User: The target is the bacterial putative pre-16S rRNA nuclease.

Target sequence: MTVDFARRRGRVLGVDLGLQRTGLALSDELGLTTRGLDNLVPRSRAEDVAFLVALCREHGVVDVAVGLPLMPRSGDDSPMARRARGFAAALDDALKAAGLDVFVHLVDERGTSKEAAQRLVASDTKKRRRKELIDSEAARLLTEDVLARRR

Starting antibody Fv: VH: QVQLVESGGGVVQPGRSLRLSCAASGFSFKFYHMHWVRQAPGKGLEWVAVMRAYRGGTDYVDSVKGRFTISRDNSKNTLYLQMNRLRAEDTAVYYCAREDFVEGPNDPYDQDAGLDVWGQGTTVTVSS VL: DIQMTQSPSSLSASVGDRVTITCRASQGISNDLGWYQQKPGKAPKRLIYAASSLESGVPSRFSGSGSGTEFTLTISSVQPEDFVTYYCLQYSRSRFTFGGGTKVEIK

Predicted starting complex, target first:
Amino acid sequence: MTVDFARRRGRVLGVDLGLQRTGLALSDELGLTTRGLDNLVPRSRAEDVAFLVALCREHGVVDVAVGLPLMPRSGDDSPMARRARGFAAALDDALKAAGLDVFVHLVDERGTSKEAAQRLVASDTKKRRRKELIDSEAARLLTEDVLARRR
Amino acid sequence: QVQLVESGGGVVQPGRSLRLSCAASGFSFKFYHMHWVRQAPGKGLEWVAVMRAYRGGTDYVDSVKGRFTISRDNSKNTLYLQMNRLRAEDTAVYYCAREDFVEGPNDPYDQDAGLDVWGQGTTVTVSS
Amino acid sequence: DIQMTQSPSSLSASVGDRVTITCRASQGISNDLGWYQQKPGKAPKRLIYAASSLESGVPSRFSGSGSGTEFTLTISSVQPEDFVTYYCLQYSRSRFTFGGGTKVEIK
Repeated sequence: MTVDFARRRGRVLGVDLGLQRTGLALSDELGLTTRGLDNLVPRSRAEDVAFLVALCREHGVVDVAVGLPLMPRSGDDSPMARRARGFAAALDDALKAAGLDVFVHLVDERGTSKEAAQRLVASDTKKRRRKELIDSEAARLLTEDVLARRR
Repeated sequence: QVQLVESGGGVVQPGRSLRLSCAASGFSFKFYHMHWVRQAPGKGLEWVAVMRAYRGGTDYVDSVKGRFTISRDNSKNTLYLQMNRLRAEDTAVYYCAREDFVEGPNDPYDQDAGLDVWGQGTTVTVSS
Repeated sequence: DIQMTQSPSSLSASVGDRVTITCRASQGISNDLGWYQQKPGKAPKRLIYAASSLESGVPSRFSGSGSGTEFTLTISSVQPEDFVTYYCLQYSRSRFTFGGGTKVEIK
């Protein structure tokens, strides 16, 4: 049996939920590159979901990667993982209600913030600037995880 | 319309097996923790098991551990309960229930809220 | 496991009476407690979540209070449809636990 991993056409949006800032990243249409977007300052779940639905429509997003911060060792649920699941569920419902064909993925993000910080240090980014970019870099890693699944 | 519908109940002899199903519709099933709760005739509610939304996390009441297996198939929006080595005390109405997400006053994204949506139940009778 | 002691197991009341039902948890559960109503032959219905938050569509005569280990459901003026069974549920741990139930009967 030949399994054809045909490339999905359209962008991937990465979402790294946080209490103070939500990191965002977006791929190009072919899934070859990713870039960080401005952080979202959380409001209500409904408002933030509506913002992301509009973003998905505007940019032709076909996949959303929502980070899932499970407990480091056990992989059990955590307060932050619960927030991620509730957000993903609400986003999925809103995308369907808007008539958009977008798949919402939960992506295990254990270690993602550490890897994002390491990338920024490797790029010789100043310490203050690294703090500003850590959330969007973590979101880029989530975006890249989904893109890798297309191959 | 959010809905849960159980099926697969019946009358069986002790030591036999049954598999219950719970069909979900009207919500994004794959993101919700799902539960089984049972009620023996004339008795109170007893929590049986949970199936987490990811990584297949499960937990069970002690009286069924090792005999019952909860599982889910997100592609079919269906929760299952495989019940092996059934005993007379397993006789009950079995309910499927969804674990809720609500906004709280201190966290607009998350508040633990318990079980919000229940199915109508399916009856399991274990008798010789 | 957390034990939930619900009392009384039954009570009698007349229409219009104030009814109080209590649940005690064997360990602290913060406000991770819900109250459920069950009519004969029907699935339970959530009335209260987070100890005191009223479910949408539930009449305002129902209220919940408490935190930690002691919780109360109050029906301020019981109505004919309220003569059914009530359960508390703790959901503070992965294993949920119901109270034993309280049957509210017409006097």

Every structure and binding outcome here is a prediction, and none is a measurement.

With residues numbered sequentially along each chain, is VH Y109F/D110A a favourable change for binding?

Expert: Neutral, predicted to be neither favourable nor harmful. VH Y109 lies against target S44, R45, D48, R83 and F87 and hydrogen-bonds to D48, whereas phenylalanine, lacking the hydroxyl, rests on target P79. VH D110 only grazes target R83, while alanine sits against R82 and R83. The VH P108 backbone gains a hydrogen bond to target R83, and VH Y54 loses its packing with target D77. The gains and losses may cancel, and the starting design remains the incumbent.

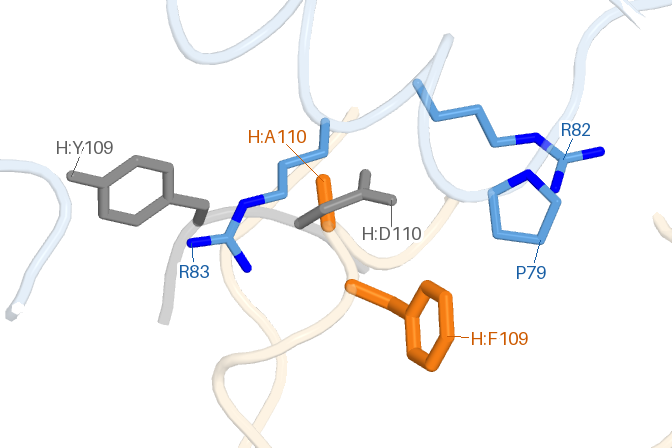
VH Y109F/D110A near target P79, R82 and R83, with the old binder laid onto the new pose, old side chains gray, new ones orange and target residues blue. Dashes in these pictures mark polar contacts in a single prediction; only those that persist from model to model count as bonds in the text.

User: Does VH S28R/D100E make the binder stick better?

Expert: No, it makes predicted binding far worse. The small VH S28 hydrogen-bonds to target D92 and D93, while VH D100 has no consistent contact. Arginine might seem suited to those target acids, but its bulk could spoil a close fit. The variant cannot be placed reliably, so neither change can be singled out.

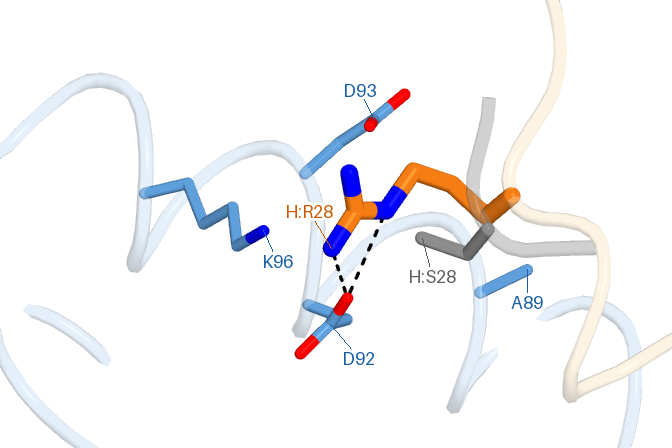
VH S28R with target A89, D92, D93 and K96.

User: Is the VH F31Y/D112E variant better, worse or the same as the incumbent?

Expert: Worse, by prediction. VH F31 nestles among target A88, A89, D92, V104 and L106, with its backbone hydrogen-bonded to R85, and VH D112 just brushes target R82. An added hydroxyl may be awkward in the largely nonpolar patch around VH F31, though the new contacts are too uncertain to confirm that.

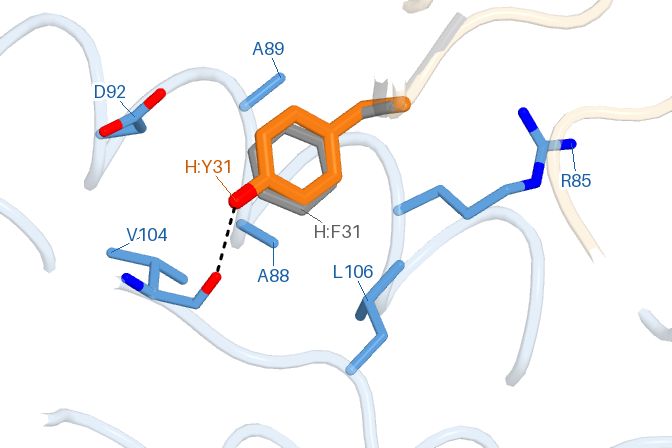
VH F31Y with target R85, A88, A89, D92, V104 and L106.

User: Is VH H33E/D107W an improvement over the incumbent?

Expert: No, it is a large predicted step backward. VH H33 hydrogen-bonds to target D77 and R85, and VH D107 forms a salt bridge with target R83. No dependable pose emerges, but glutamate could repel target D77, and tryptophan cannot keep the salt bridge.

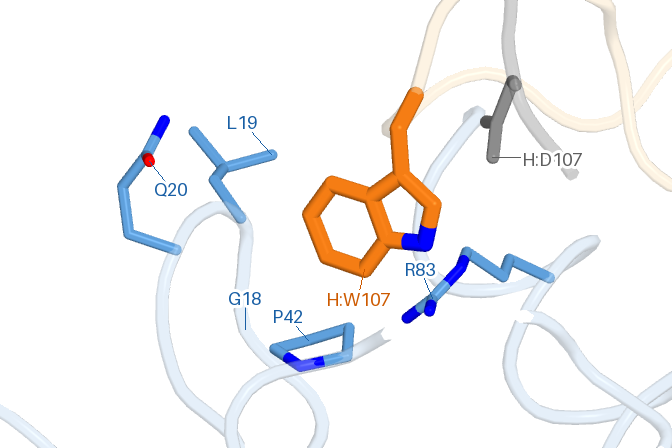
VH D107W with target G18, L19, Q20, P42 and R83.

User: Is VH H33L/R55G/Y109W a favourable change?

Expert: No, it is predicted to be strongly unfavourable. Glycine removes the positive charge of VH R55 near target R110, but leucine cannot make the hydrogen bonds of VH H33, and tryptophan needs more room than VH Y109. Those costs may outweigh any relief from repulsion, although the variant's placement is unresolved.

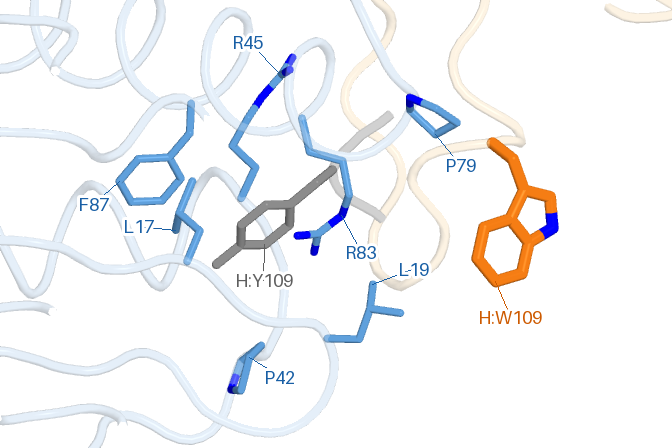
VH Y109W laid onto the earlier design's pose, near target L19, R45, P79, R83 and F87.

User: Does VH Y54F/Y109D make the binder stick better?

Expert: No, computed binding is much worse. VH Y54F removes the hydroxyl from a residue that hydrogen-bonds to target D77. VH Y109D replaces a broadly contacting ring with a short acid, potentially close to target D48. Either could hurt, and there is no trustworthy pose to separate them.

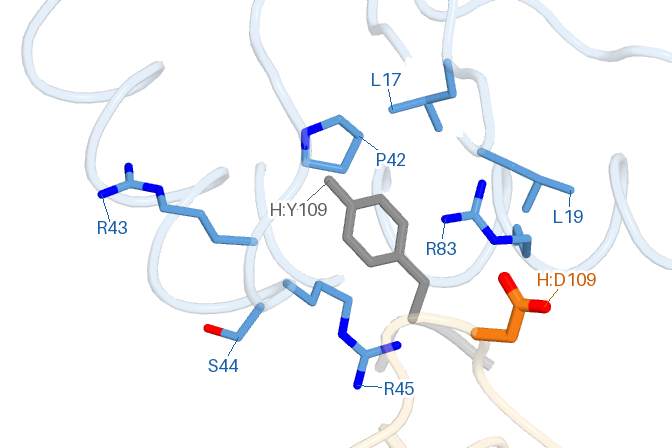
VH Y109D laid onto the earlier design's pose, near target L19, S44, R45 and R83.

User: Is VH F31V/Y32I better, worse or the same?

Expert: Far worse, in the prediction. VH F31 covers the patch around target A88, V104 and L106, and VH Y32 leans on target A89. Shorter, beta-branched side chains may reach these poorly or reshape the loop, but where they settle is unclear.

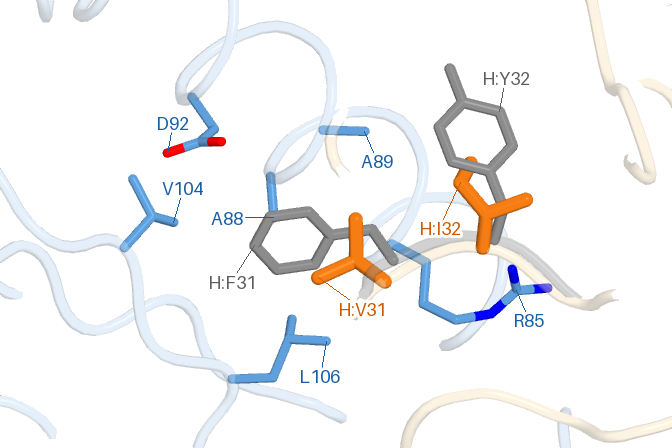
VH F31V/Y32I laid onto the earlier design's pose, near target A88, A89, V104 and L106.

User: Is VH K30R/Y109L an improvement over the incumbent?

Expert: Yes, a predicted improvement. VH R30 keeps lysine's hydrogen bond to the target V104 backbone and adds a salt bridge to target D92 and contact with F103, despite the nearby positive K96. VH L109 trades tyrosine's contacts for target L19 and P79, plausible partners for an aliphatic side chain.

The pose shifts, and VH D107 loses its salt bridge to target R83. VH D110 gains one to target R45 and a backbone hydrogen bond to R82, while the VH P108 backbone bonds to target R83. Neither change is isolated, and both carry forward in the new incumbent.

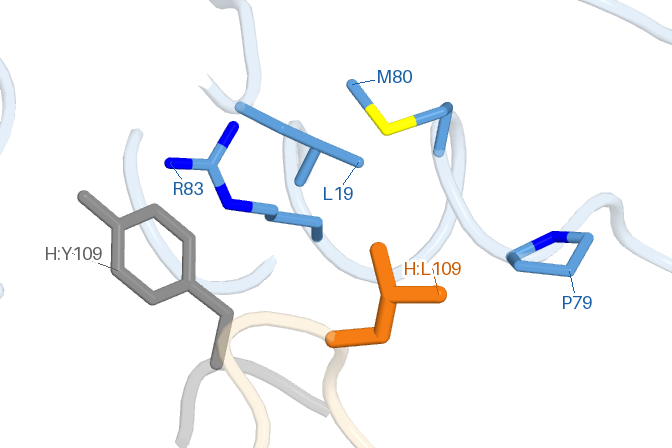
VH Y109L with target L19, P79, M80 and R83, the old binder laid onto the new pose.

User: Is VH H33R/D110W/D112E a favourable change?

Expert: No, the prediction is very unfavourable. In the incumbent, VH D110 and D112 form salt bridges with target R45 and R82 respectively. Tryptophan removes one charge and glutamate extends the other, while VH H33R could crowd and repel target R85. These remain inferences, since the variant has no reliable bound arrangement.

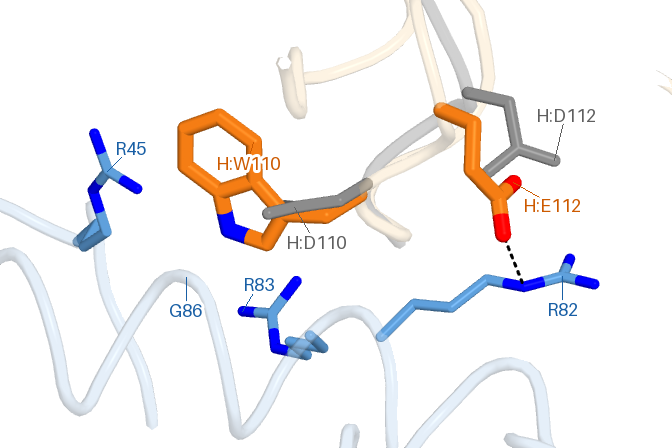
VH D110W/D112E with target R45, R82, R83 and G86.

User: Does VH R30Y/H33D/L109E make the binder stick better?

Expert: No, binding is expected to be far worse. Tyrosine cannot replace the salt bridge from VH R30 to target D92. Although the new pose is uncertain, the old one would put acids beside target D77 and against the nonpolar target L19 and P79, both likely mismatches.

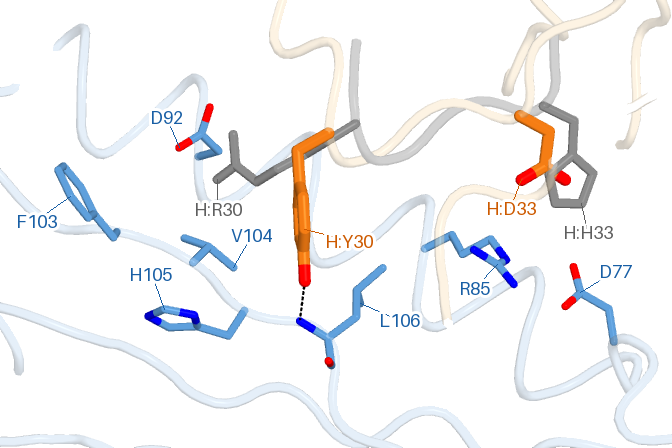
VH R30Y/H33D with target D77, R85, D92, F103 and V104.

User: Is VH R52N/D112N better, worse or the same?

Expert: Better, as predicted, and it becomes the incumbent. VH position 52 makes no lasting target contact with either side chain. VH D112N gives up a salt bridge to target R82 and leaves only a glancing touch. The contacts do not explain this gain.

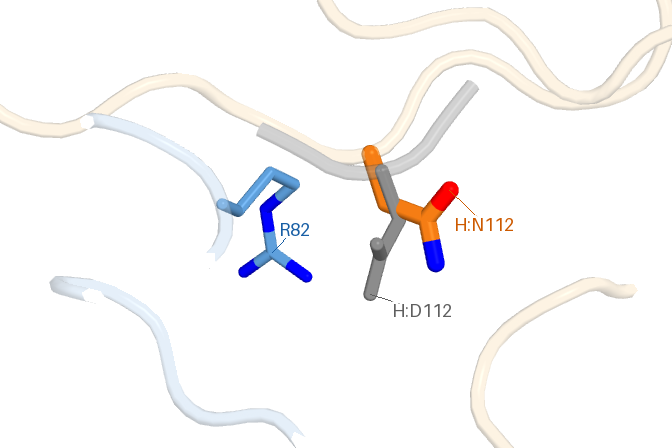
VH D112N with target R82.

User: Is VH F31L/Y54F/V102A an improvement over the incumbent?

Expert: No, it is a predicted step backward. VH L31 keeps target A89 and D92 but loses A88, V104, L106 and the backbone bond to R85. VH F54 keeps target L68 and exchanges L70 and D77 for R85 and L106. VH A102 skims target R45, where valine had no stable contact.

Hydrogen bonds appear from VH S28 and Y32 to target D93 and from VH F101 to target R45. However, VH H33 loses its bonds to target D77 and R85, and VH F101 leaves target R82. The incumbent stays.

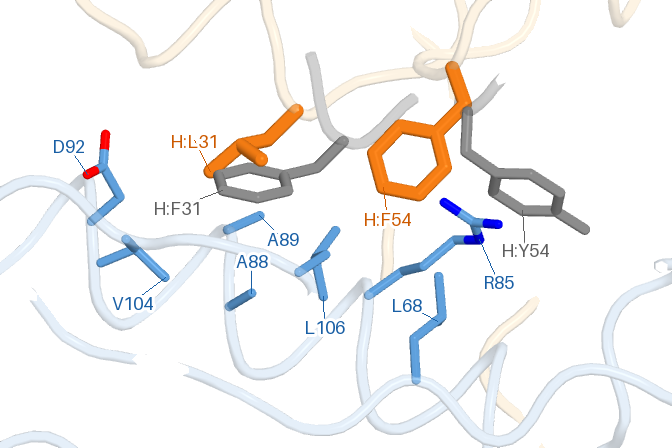
VH F31L/Y54F with target L68, R85, A89, D92 and L106.

User: Is VH F31L/Y54F alone a favourable change?

Expert: No, it is also computed to be unfavourable. VH L31 retains target A88, A89 and L106 but loses D92, V104 and the backbone bond to R85. VH F54 meets target L68, L70 and D77, as tyrosine does. The pair therefore falls short in this background even without VH V102A.

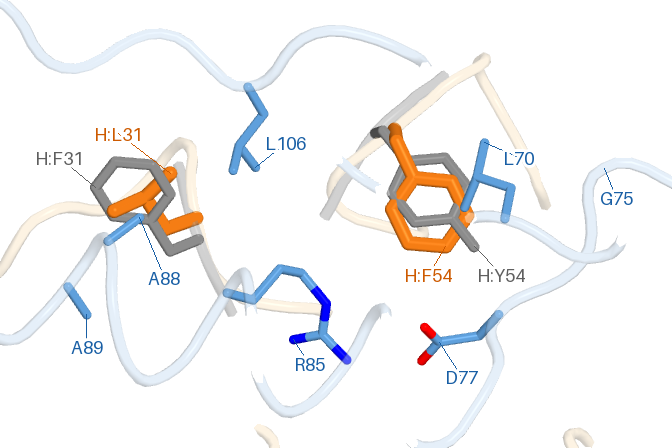
VH F31L/Y54F with target L70, D77, R85, A88, A89 and L106.

User: Does VH R30S/Y32F/D110E make the binder stick better?

Expert: No, modelled binding is far worse. Serine lacks the reach and charge with which VH R30 engages target D92, F103 and V104. VH Y32 touches the target only lightly, while lengthening VH D110 might disturb its salt bridge to target R45. With no convincing pose, the blame cannot be apportioned.

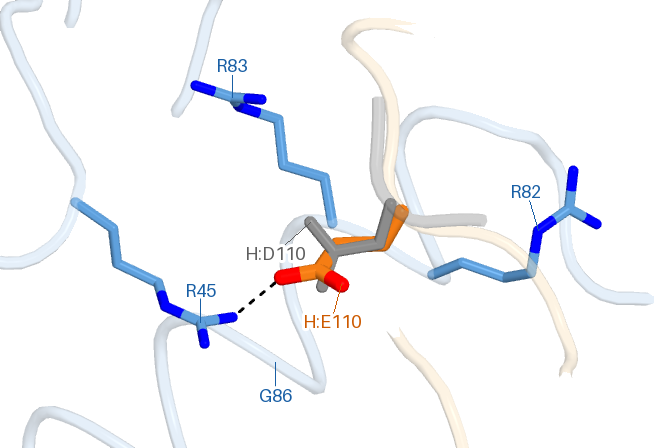
VH D110E with target R45, R82, R83 and G86.

User: Is VH F31L/N52R/Y54F better, worse or the same?

Expert: Better, by prediction, and it becomes the incumbent. VH L31 holds target A89, D92 and L106, giving up A88, V104 and the backbone bond to R85. VH F54 keeps target L68 and swaps L70 and D77 for L106. The VH A53 and F54 backbones now hydrogen-bond to target R85, and VH Y32 and the S28 backbone to target D93. VH H33 loses its hydrogen bonds, and VH F101 leaves target R82.

Only the restored VH R52 distinguishes this variant from VH F31L/Y54F. It makes no persistent target contact, so it may act indirectly, perhaps by shaping the loops in a way that suits this pair.

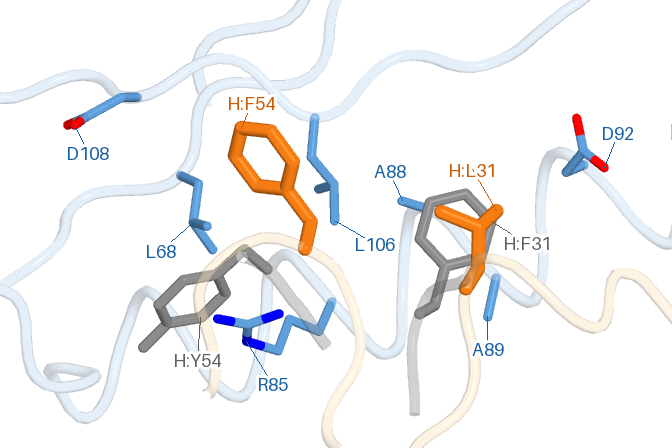
VH F31L/Y54F with target L68, R85, A89, D92, L106 and D108.

User: Which design comes out best overall?

Expert: The one carrying VH K30R/F31L/Y54F/Y109L/D112N, with VL unchanged. It is predicted to bind far better than the start, with a confidently modelled interface.

Its sequence: VH: QVQLVESGGGVVQPGRSLRLSCAASGFSFRLYHMHWVRQAPGKGLEWVAVMRAFRGGTDYVDSVKGRFTISRDNSKNTLYLQMNRLRAEDTAVYYCAREDFVEGPNDPLDQNAGLDVWGQGTTVTVSS VL: DIQMTQSPSSLSASVGDRVTITCRASQGISNDLGWYQQKPGKAPKRLIYAASSLESGVPSRFSGSGSGTEFTLTISSVQPEDFVTYYCLQYSRSRFTFGGGTKVEIK

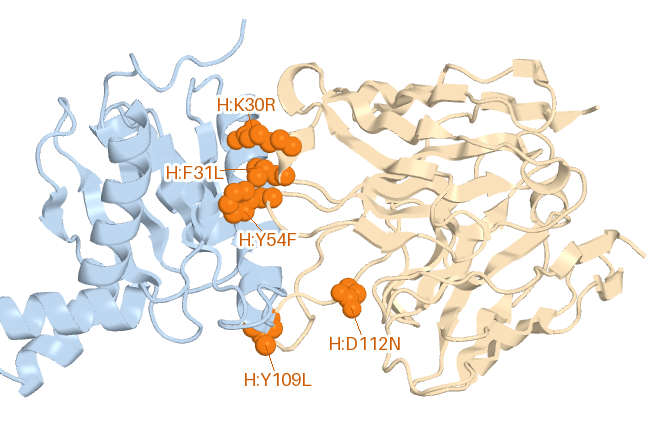
The whole final complex, with the target pale blue, the binder pale orange and side chains that differ from the start as orange spheres.

User: What does this target want from a binder?

Expert: The predictions favour an interface carried by the VH loops, with polar groups bordering nonpolar contacts. Target D92 and D93 take hydrogen bonds from the small VH S28, supported by VH Y32 and the long, positive VH R30. Charges also pair between VH D110 and target R45, and between VH R55 and target D108.

The favoured nonpolar contacts are VH L109 against target L19, P79 and M80, and VH F101 along target R85, G86 and A89. VH L31 and F54 cover the surface around target L106, but that pair is favoured only alongside VH R52.

The predictions argue for keeping VH H33 beside target R85, since every variant replacing it fares far worse. They also discourage arginine at VH 28, serine or tyrosine at VH 30, tyrosine or valine at VH 31, acids or tryptophan at VH 109, and larger side chains at VH 110, although each of these warnings comes from changes made in combination.